# An antibody Fv against a bacterial antitoxin domain

An arginine stands out from one helix of this target site, between an acidic loop and a stretch of small nonpolar side chains. The target is an Xre/MbcA/ParS-like toxin-binding domain-containing antitoxin protein from Actinomycetes. All structures and binding outcomes here are computational estimates, and none has been measured.

Target: MKPTARAKLETYTDPANHYSFRTYDRQSEVDAPLTAADVLSANLLSLKLGWRDAIPMFADGDGPEQRLRVALDAALEELRDAKAFESYESVEALEQAVVSLSAANAATEGVNNWTPVTVSKVLHRRRPQIVPLNDSIVRKFYDVTMEQSATLRASLWHDVRDNEDWLGPLASTTTTSDGRQLSLLRLADILIWMDGMSRN

Starting Fv: VH: EVQLVESGGGLVQPGGSLRLSCAASGFTFLYYIDVWVRQAPGKGLEWVAFIFFGGRAKYYADTMKGRFTISRDNSKNTLYLQMNSLRAEDTAVYYCTRLDVDTWIIYVWGQGTLVTVSS VL: DIQMTQSPSSLSASVGDRVTITCSASSSIYYLYWYQQKPGKSPKPWIYRTNNLESGVPSRFSGSGSGTDFTLTISSLQPEDFATYYCQHDNVFVFTFGQGTKVEIK

Predicted starting complex, target first:
Amino acid sequence: MKPTARAKLETYTDPANHYSFRTYDRQSEVDAPLTAADVLSANLLSLKLGWRDAIPMFADGDGPEQRLRVALDAALEELRDAKAFESYESVEALEQAVVSLSAANAATEGVNNWTPVTVSKVLHRRRPQIVPLNDSIVRKFYDVTMEQSATLRASLWHDVRDNEDWLGPLASTTTTSDGRQLSLLRLADILIWMDGMSRN
Amino acid sequence: EVQLVESGGGLVQPGGSLRLSCAASGFTFLYYIDVWVRQAPGKGLEWVAFIFFGGRAKYYADTMKGRFTISRDNSKNTLYLQMNSLRAEDTAVYYCTRLDVDTWIIYVWGQGTLVTVSS
Amino acid sequence: DIQMTQSPSSLSASVGDRVTITCSASSSIYYLYWYQQKPGKSPKPWIYRTNNLESGVPSRFSGSGSGTDFTLTISSLQPEDFATYYCQHDNVFVFTFGQGTKVEIK
């Protein structure tokens, strides 16, 4: 993966190739609660959420959709000052830091079209330094299921730390459309995803 | 088993302040929410505030607006309620409680600490 | 905010009786919760999300209802069921409790 990593990153980030990088990898409001627009922006990573999947979450009430919205907003707040994913000293320290993400995943029970994949794609855009994308191509790379979110995080944590010496410099060559440095977690996700797409 | 023990209650004059503490014991790795619940004499239970495990996501009852602050110190495994501008209607037993986020039921209750606001 | 009204405030019944406690909400709600509290002890979680028994709750207990009207039923009252029962609702941001129903054994 390392020898082709720069080419993969350049391909993904080039606007001429029509990937979602210029639109998805930007933060609108770091500190604000989620909006329906935040939810629908996850479609830029190949989800098919409609207005029926987003709007009910923001209605008044005590049903499963409103409880999921609260869990998502709480996860955003709990993760506001989280360290970079790779900077946690152990898998156990990482798991403690992201415990609110596990609660958000559990809150998807009984909410149509919401899964740990959906949660990850909605929250990652707002917290790219700490929330891994639970994408099917990335899961296939690590041979894990959607429900094995902790195993996916552990696998990514080991790989990002073991490869930080070249991921760090590579990430520094790329700026998001809103001027932020690419996180090592997002870089790793792009590289794994591009590799998996090339094999199809 | 998780146990919650409240302290810091007592008699205070209107306009005064108190800080309630809740020491948690019985270690758990479960994700949870802690809730302060109060009960005035002869009245029902009333929530005051809740806070998620990480100590950042916080919510307050409207009637406590701007007067009460919930916090936690995870290094001490301790939950706090700072109560300012106290009024006679704040007289109650204050319970420290823990809520299961999967079911949203309050599954652990402390024994409570009495706060009396009178001159 | 939603108000929860329990009925009756207290009742006396014999062992083996069927007991029904009602909880009425001031407007329609999705989920209702029940707690049991015996004298001198902390409340215990009893029924969650209207009709799901907590672990260890005897099968003689059941919860039902929708909209504004909810019930807790004990199909055959036992001596250990002497307690005060509270209903509770939350809309995720506001928790509201009923005033309680005291169940006494004749």

Antibody residues are marked HC (heavy chain) or LC (light chain) and numbered sequentially along each chain. Unmarked residues belong to the target. Initially, the arginine, Arg67, forms a salt bridge with LC Asp90, while CDR-H2 lies against Ala74, Glu78 and Val99.

## The rim of the interface

The first candidate is HC Tyr59→Leu/LC Asn91→Asp. The tyrosine, in CDR-H2, has no steady contact, and the asparagine, in CDR-L3, grazes Gly61 and Asp62. It is inferior by the score, so the starting Fv remains the working design. The model cannot place it with confidence. A carboxylate near Asp62 may be repelled, though either substitution could be responsible.

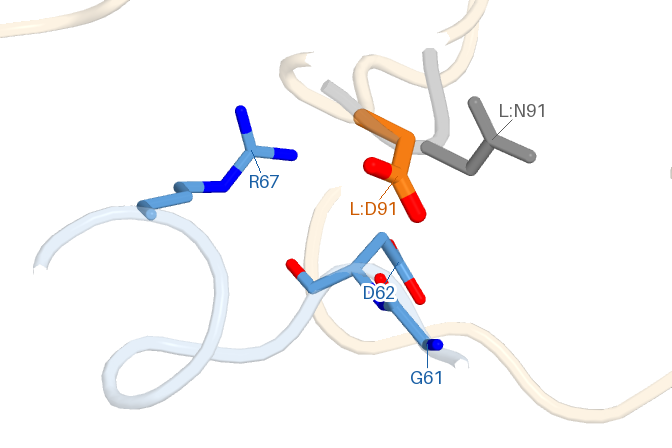
LC Asn91→Asp, overlaid on the earlier pose near Gly61, Asp62 and Arg67, with the old side chain gray, the new one orange and target residues blue. These views use one predicted model apiece and draw its polar contacts as dashes; the text goes by what most predictions agree on, which may be fewer bonds.

## CDR-H2 and the helical face

HC Phe53→Gln/HC Ala57→Val changes a ring resting on Val99 and a methyl group against Ala74, Glu77 and Glu78. This candidate is expected to be a stronger binder and becomes the working design. Both new residues keep the old partners, but the pose shifts: HC Phe52 reaches Ser100, and LC Tyr30 and LC Tyr31 lose backbone hydrogen bonds to Asp62. Valine may fill its space better, although the contacts give no clear explanation.

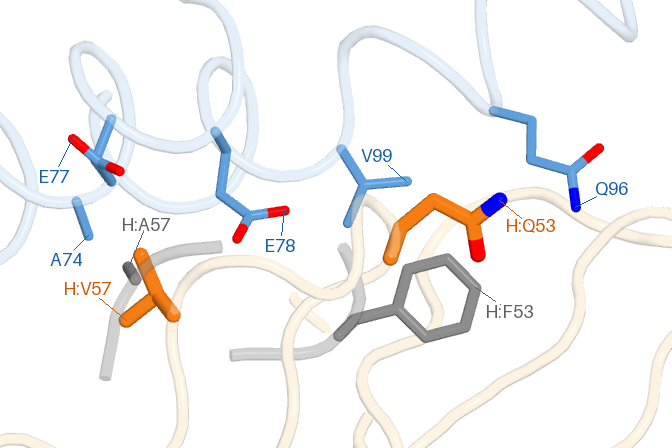
HC Ala57→Val and HC Phe53→Gln beside Ala74, Glu77, Glu78, Gln96 and Val99.

Next comes HC Phe52→Trp/LC Val92→Phe. The phenylalanine touches Ala74, Glu78, Ser100 and Ala103, and the valine touches Arg67 and Val70. By the score the pair is far superior, and both are carried forward. The tryptophan adds Ala71 while leaving Ser100, and LC Phe92 adds Asp62 and Gln66. The pose moves again, with HC Gln53 now hydrogen-bonding to Ser102. Alanines leave room on a helix surface, which a broad indole plausibly fills.

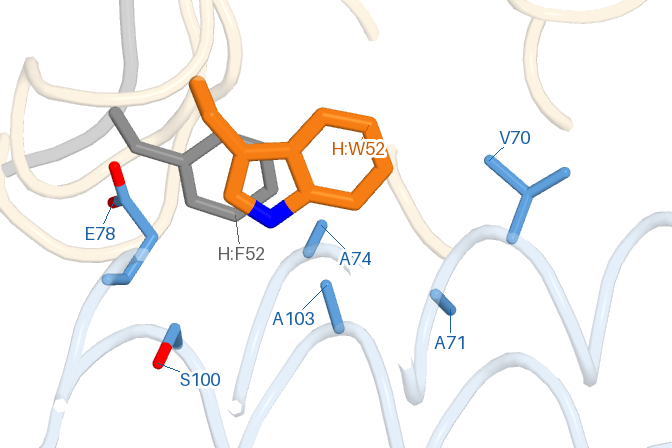
HC Phe52→Trp among Val70, Ala71, Ala74, Glu78, Ser100 and Ala103.

## CDR-L3 and CDR-H3

LC Asp90→Ser/LC Phe93→Ile replaces the salt-bridge partner of Arg67 and a ring lying on Val70. By the model, this candidate is less likely to bind, and it is dropped. Isoleucine still covers Val70, but serine only brushes Asp62, and HC Gln53 loses its bond to Ser102. The missing charge pair is the likeliest cost.

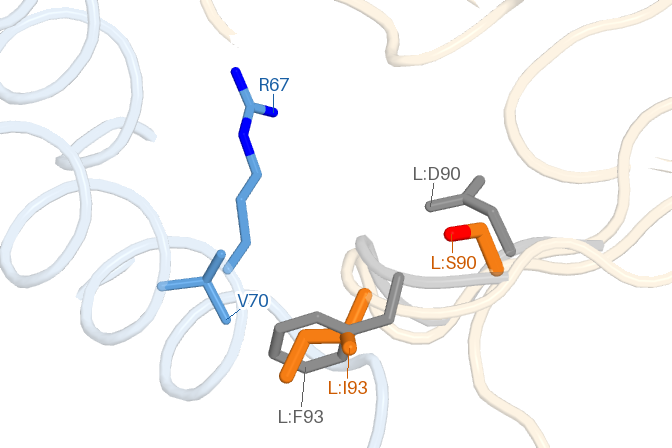
LC Asp90→Ser and LC Phe93→Ile with Arg67 and Val70.

In HC Val101→Ile/LC Phe92→Gly, the CDR-H3 valine sits on Ala103, while the phenylalanine spans Asp62, Gln66, Arg67 and Val70. A stronger binder is expected, and this becomes the working design. Isoleucine extends along Ser102, Ala103 and Ala106, whereas glycine hardly meets Arg67. The longer aliphatic chain probably helps, and the ring at LC 92 appears dispensable.

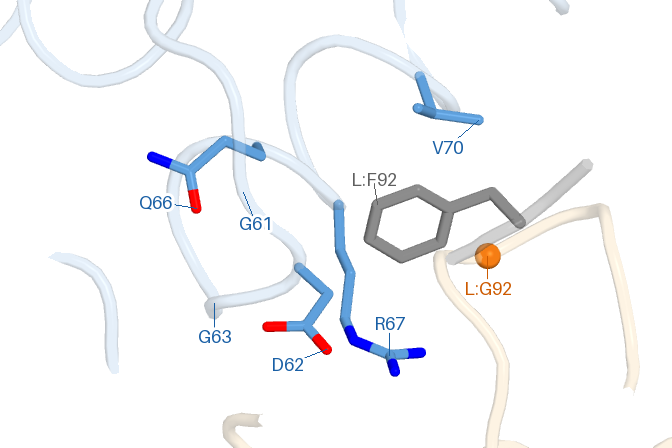
LC Phe92→Gly near Asp62, Gln66, Arg67 and Val70.

HC Ile101→Arg/LC Asn91→Asp alters that isoleucine and an asparagine in light contact with Asp62, Arg67 and Val70. The candidate is far inferior by the score and is set aside. Arginine keeps the isoleucine's partners and hydrogen-bonds to Ser102, but HC Gln53 loses its bond to the Val99 backbone. A positive charge against alanines and a negative one beside Asp62 could both be costly.

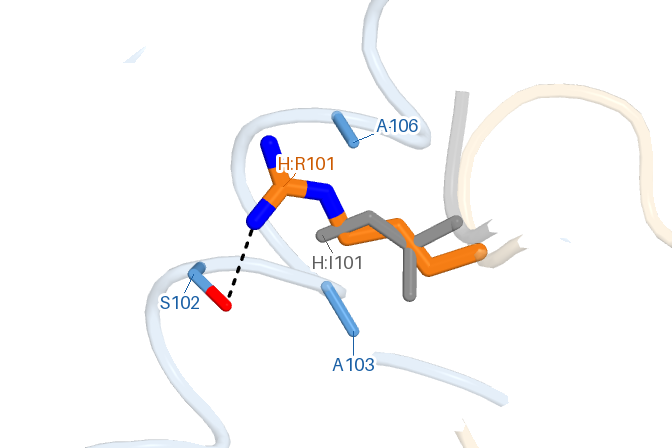
HC Ile101→Arg against Ser102, Ala103 and Ala106.

## The alanine patch and its neighbors

HC Trp52→Asp/LC Gly92→Glu exchanges the indole, now covering Val70, Ala71, Ala74, Glu78 and Ala103, and the glycine skimming Arg67. The model finds this candidate much less likely to bind, and it is not kept. No reliable pose emerges. Aspartate would leave the nonpolar patch uncovered and bring like charge toward Glu78, while glutamate might repel Asp62.

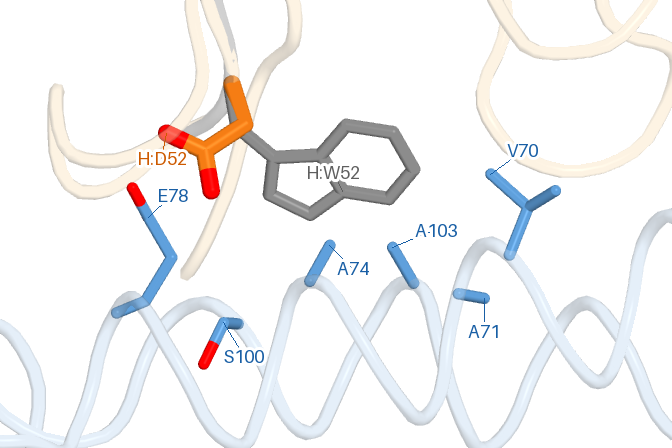
HC Trp52→Asp, overlaid on the earlier pose by Ala71, Ala74, Glu78 and Ala103.

Another candidate carries HC Gln53→Pro/HC Trp104→Phe. The glutamine rests on Val99 and hydrogen-bonds to its backbone and to Ser102, and the tryptophan only grazes Arg67. It is expected to be a weaker binder, so the working design stands. Phenylalanine remains peripheral, and proline touches Val99 without either hydrogen bond. HC Trp52 also slips off Ala103. Losing the amide probably matters most.

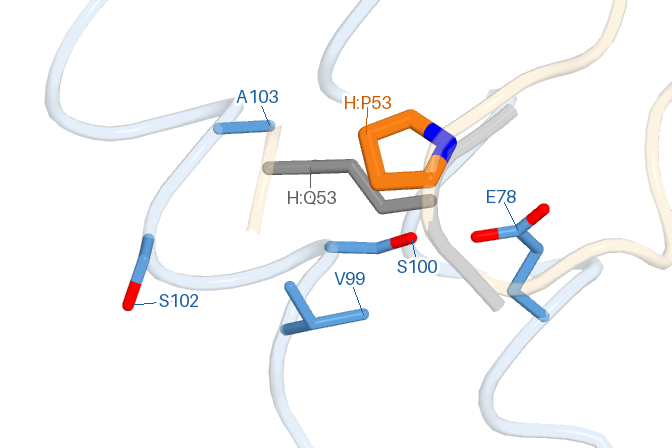
HC Gln53→Pro beside Val99, Ser100, Ser102 and Ala103.

HC Trp52→Phe/HC Gln53→Phe returns the indole on the alanine patch and the amide at Val99 and Ser102 to their starting residues. By the score this is far inferior, and neither is retained. HC Phe52 touches only Ala74. HC Phe53 spreads over Val99, Ser100 and Ala103, but its extra packing apparently cannot replace the lost coverage and hydrogen bonds.

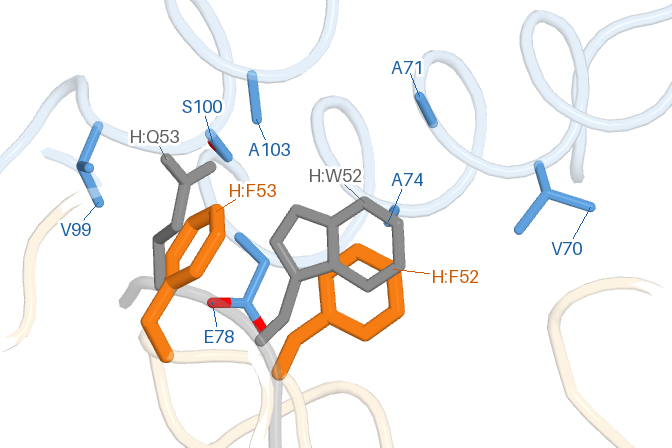
HC Trp52→Phe and HC Gln53→Phe with Ala71, Ala74, Val99 and Ala103.

HC Trp52→Phe/HC Gln53→Pro removes the same indole and amide. A much weaker binder is expected, leaving the working design unchanged. The phenyl ring reaches Val70 and Ala74, and proline meets Val99 and Ala103. The drop exceeds that of the earlier proline candidate, which suggests that the smaller ring adds its own penalty.

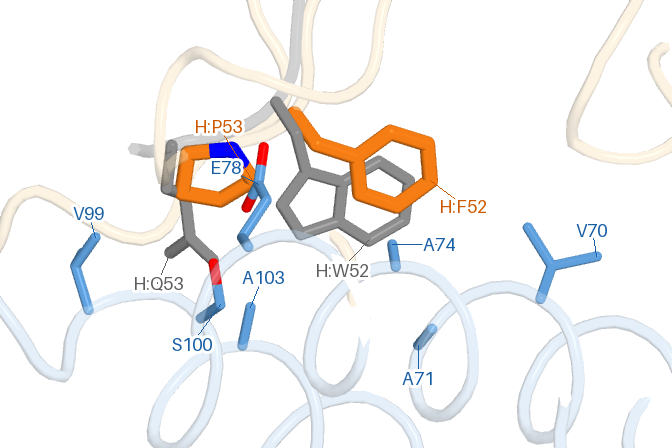
HC Trp52→Phe and HC Gln53→Pro with Val70, Ala74, Val99 and Ala103.

HC Trp52→Phe/LC Asn91→Tyr changes the indole together with the asparagine loosely placed near Asp62. This candidate is far less likely to bind, by the model, and is discarded. Tyrosine lies against Gly61 and Asp62 and hydrogen-bonds to the Gly61 backbone. Phenylalanine holds only Ala74 and Glu78, and HC Gln53, though unchanged, loses its hydrogen bonds. The tryptophan may therefore help position its neighbor.

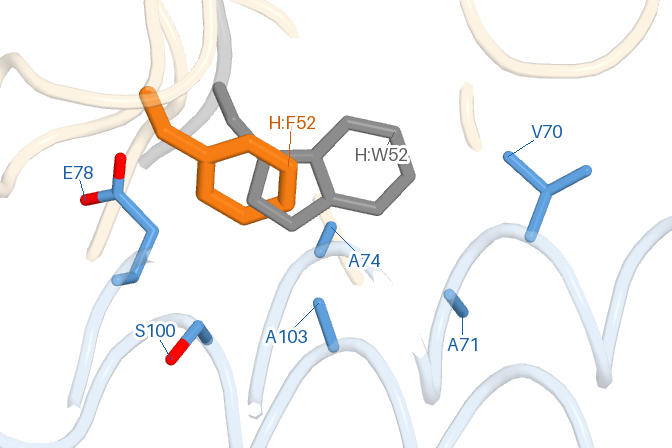
HC Trp52→Phe facing Val70, Ala71, Ala74, Glu78 and Ala103.

## The acidic loop and the Glu78 edge

LC Tyr30→Ser/LC Asp90→Gly involves the CDR-L1 tyrosine, which lies along Asp62, Gly63 and Pro64 with a backbone hydrogen bond to Asp62, and the aspartate paired with Arg67. It is far inferior by the score and goes no further. The model finds no dependable pose, perhaps because the light chain loses aromatic packing and its salt bridge together.

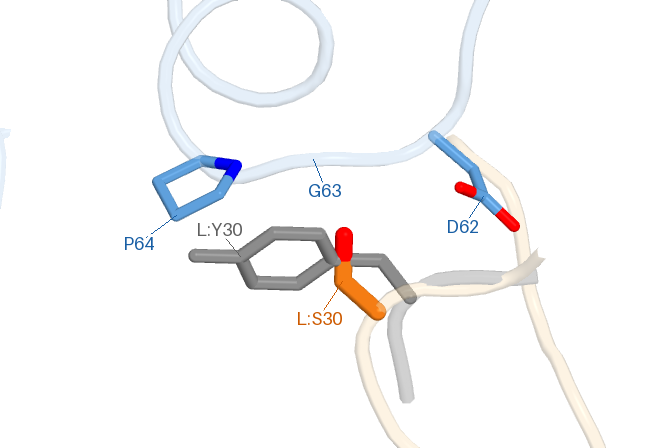
LC Tyr30→Ser, overlaid on the earlier pose beside Asp62, Gly63 and Pro64.

In HC Gly55→His/LC Ile29→His, the glycine makes a backbone hydrogen bond to Glu78, and the isoleucine scarcely touches Asp62. The candidate is expected to be a far weaker binder and is not adopted. Its placement is uncertain, so contacts cannot explain the result. Histidine could distort the glycine-rich CDR-H2 turn or disturb the packing of CDR-L1.

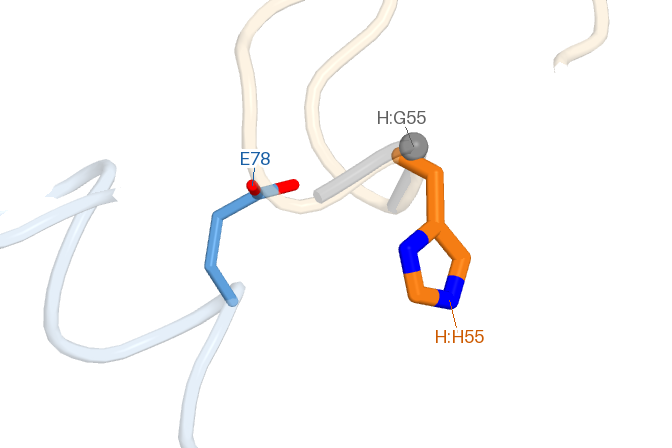
HC Gly55→His, overlaid on the earlier pose next to Glu78.

HC Gln53→Phe/HC Val57→Ala reverts the amide bonded to Val99 and Ser102 and the valine against Ala74, Glu77 and Glu78. By the score it is inferior, and the working design stays. Alanine keeps the valine's partners. Phenylalanine touches Val99, Ser100 and Ala103, while HC Trp52 loses Val70 and Ala103. Besides lacking hydrogen bonds, the ring may crowd the indole.

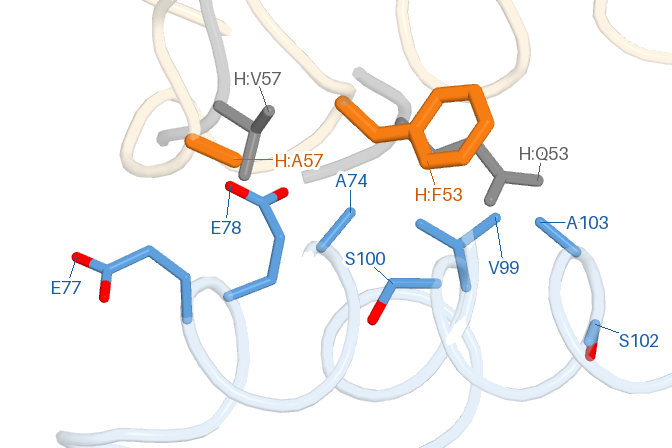
HC Gln53→Phe and HC Val57→Ala with Ala74, Glu78, Val99, Ser102 and Ala103.

## What the target wants

The best design carries HC Phe52→Trp/HC Phe53→Gln/HC Ala57→Val/HC Val101→Ile/LC Val92→Gly. It is far superior to the start by the score, and its predicted interface is confident.

Final Fv: VH: EVQLVESGGGLVQPGGSLRLSCAASGFTFLYYIDVWVRQAPGKGLEWVAFIWQGGRVKYYADTMKGRFTISRDNSKNTLYLQMNSLRAEDTAVYYCTRLDIDTWIIYVWGQGTLVTVSS VL: DIQMTQSPSSLSASVGDRVTITCSASSSIYYLYWYQQKPGKSPKPWIYRTNNLESGVPSRFSGSGSGTDFTLTISSLQPEDFATYYCQHDNGFVFTFGQGTKVEIK

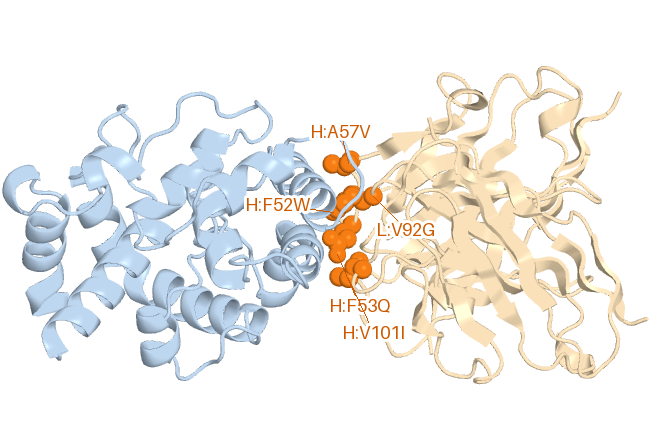
The final complex, with the target pale blue, the binder pale orange and side chains that differ from the start as orange spheres.

Substitutions were made in pairs, so individual credit remains an inference. The predictions favor a broad aromatic at HC 52 over Val70 and the alanines, a hydrogen-bonding amide at HC 53 for Val99 and Ser102, and branched aliphatic side chains at HC 57 and HC 101. They also favor keeping the backbone bonds from HC Gly54 through HC Val57 to Glu78, with HC Arg56 pairing with Glu77 and Asp81.

On the light chain, the model prefers an acid at LC 90 for Arg67 and a tyrosine at LC 30 along the Asp62 loop, with LC Phe93 resting on Val70. LC 92 needs no bulk. The predictions argue against shrinking HC Trp52, adding bulk at HC Gly55, placing charges on the alanine surfaces, or adding acids at LC 91 and LC 92 near Asp62.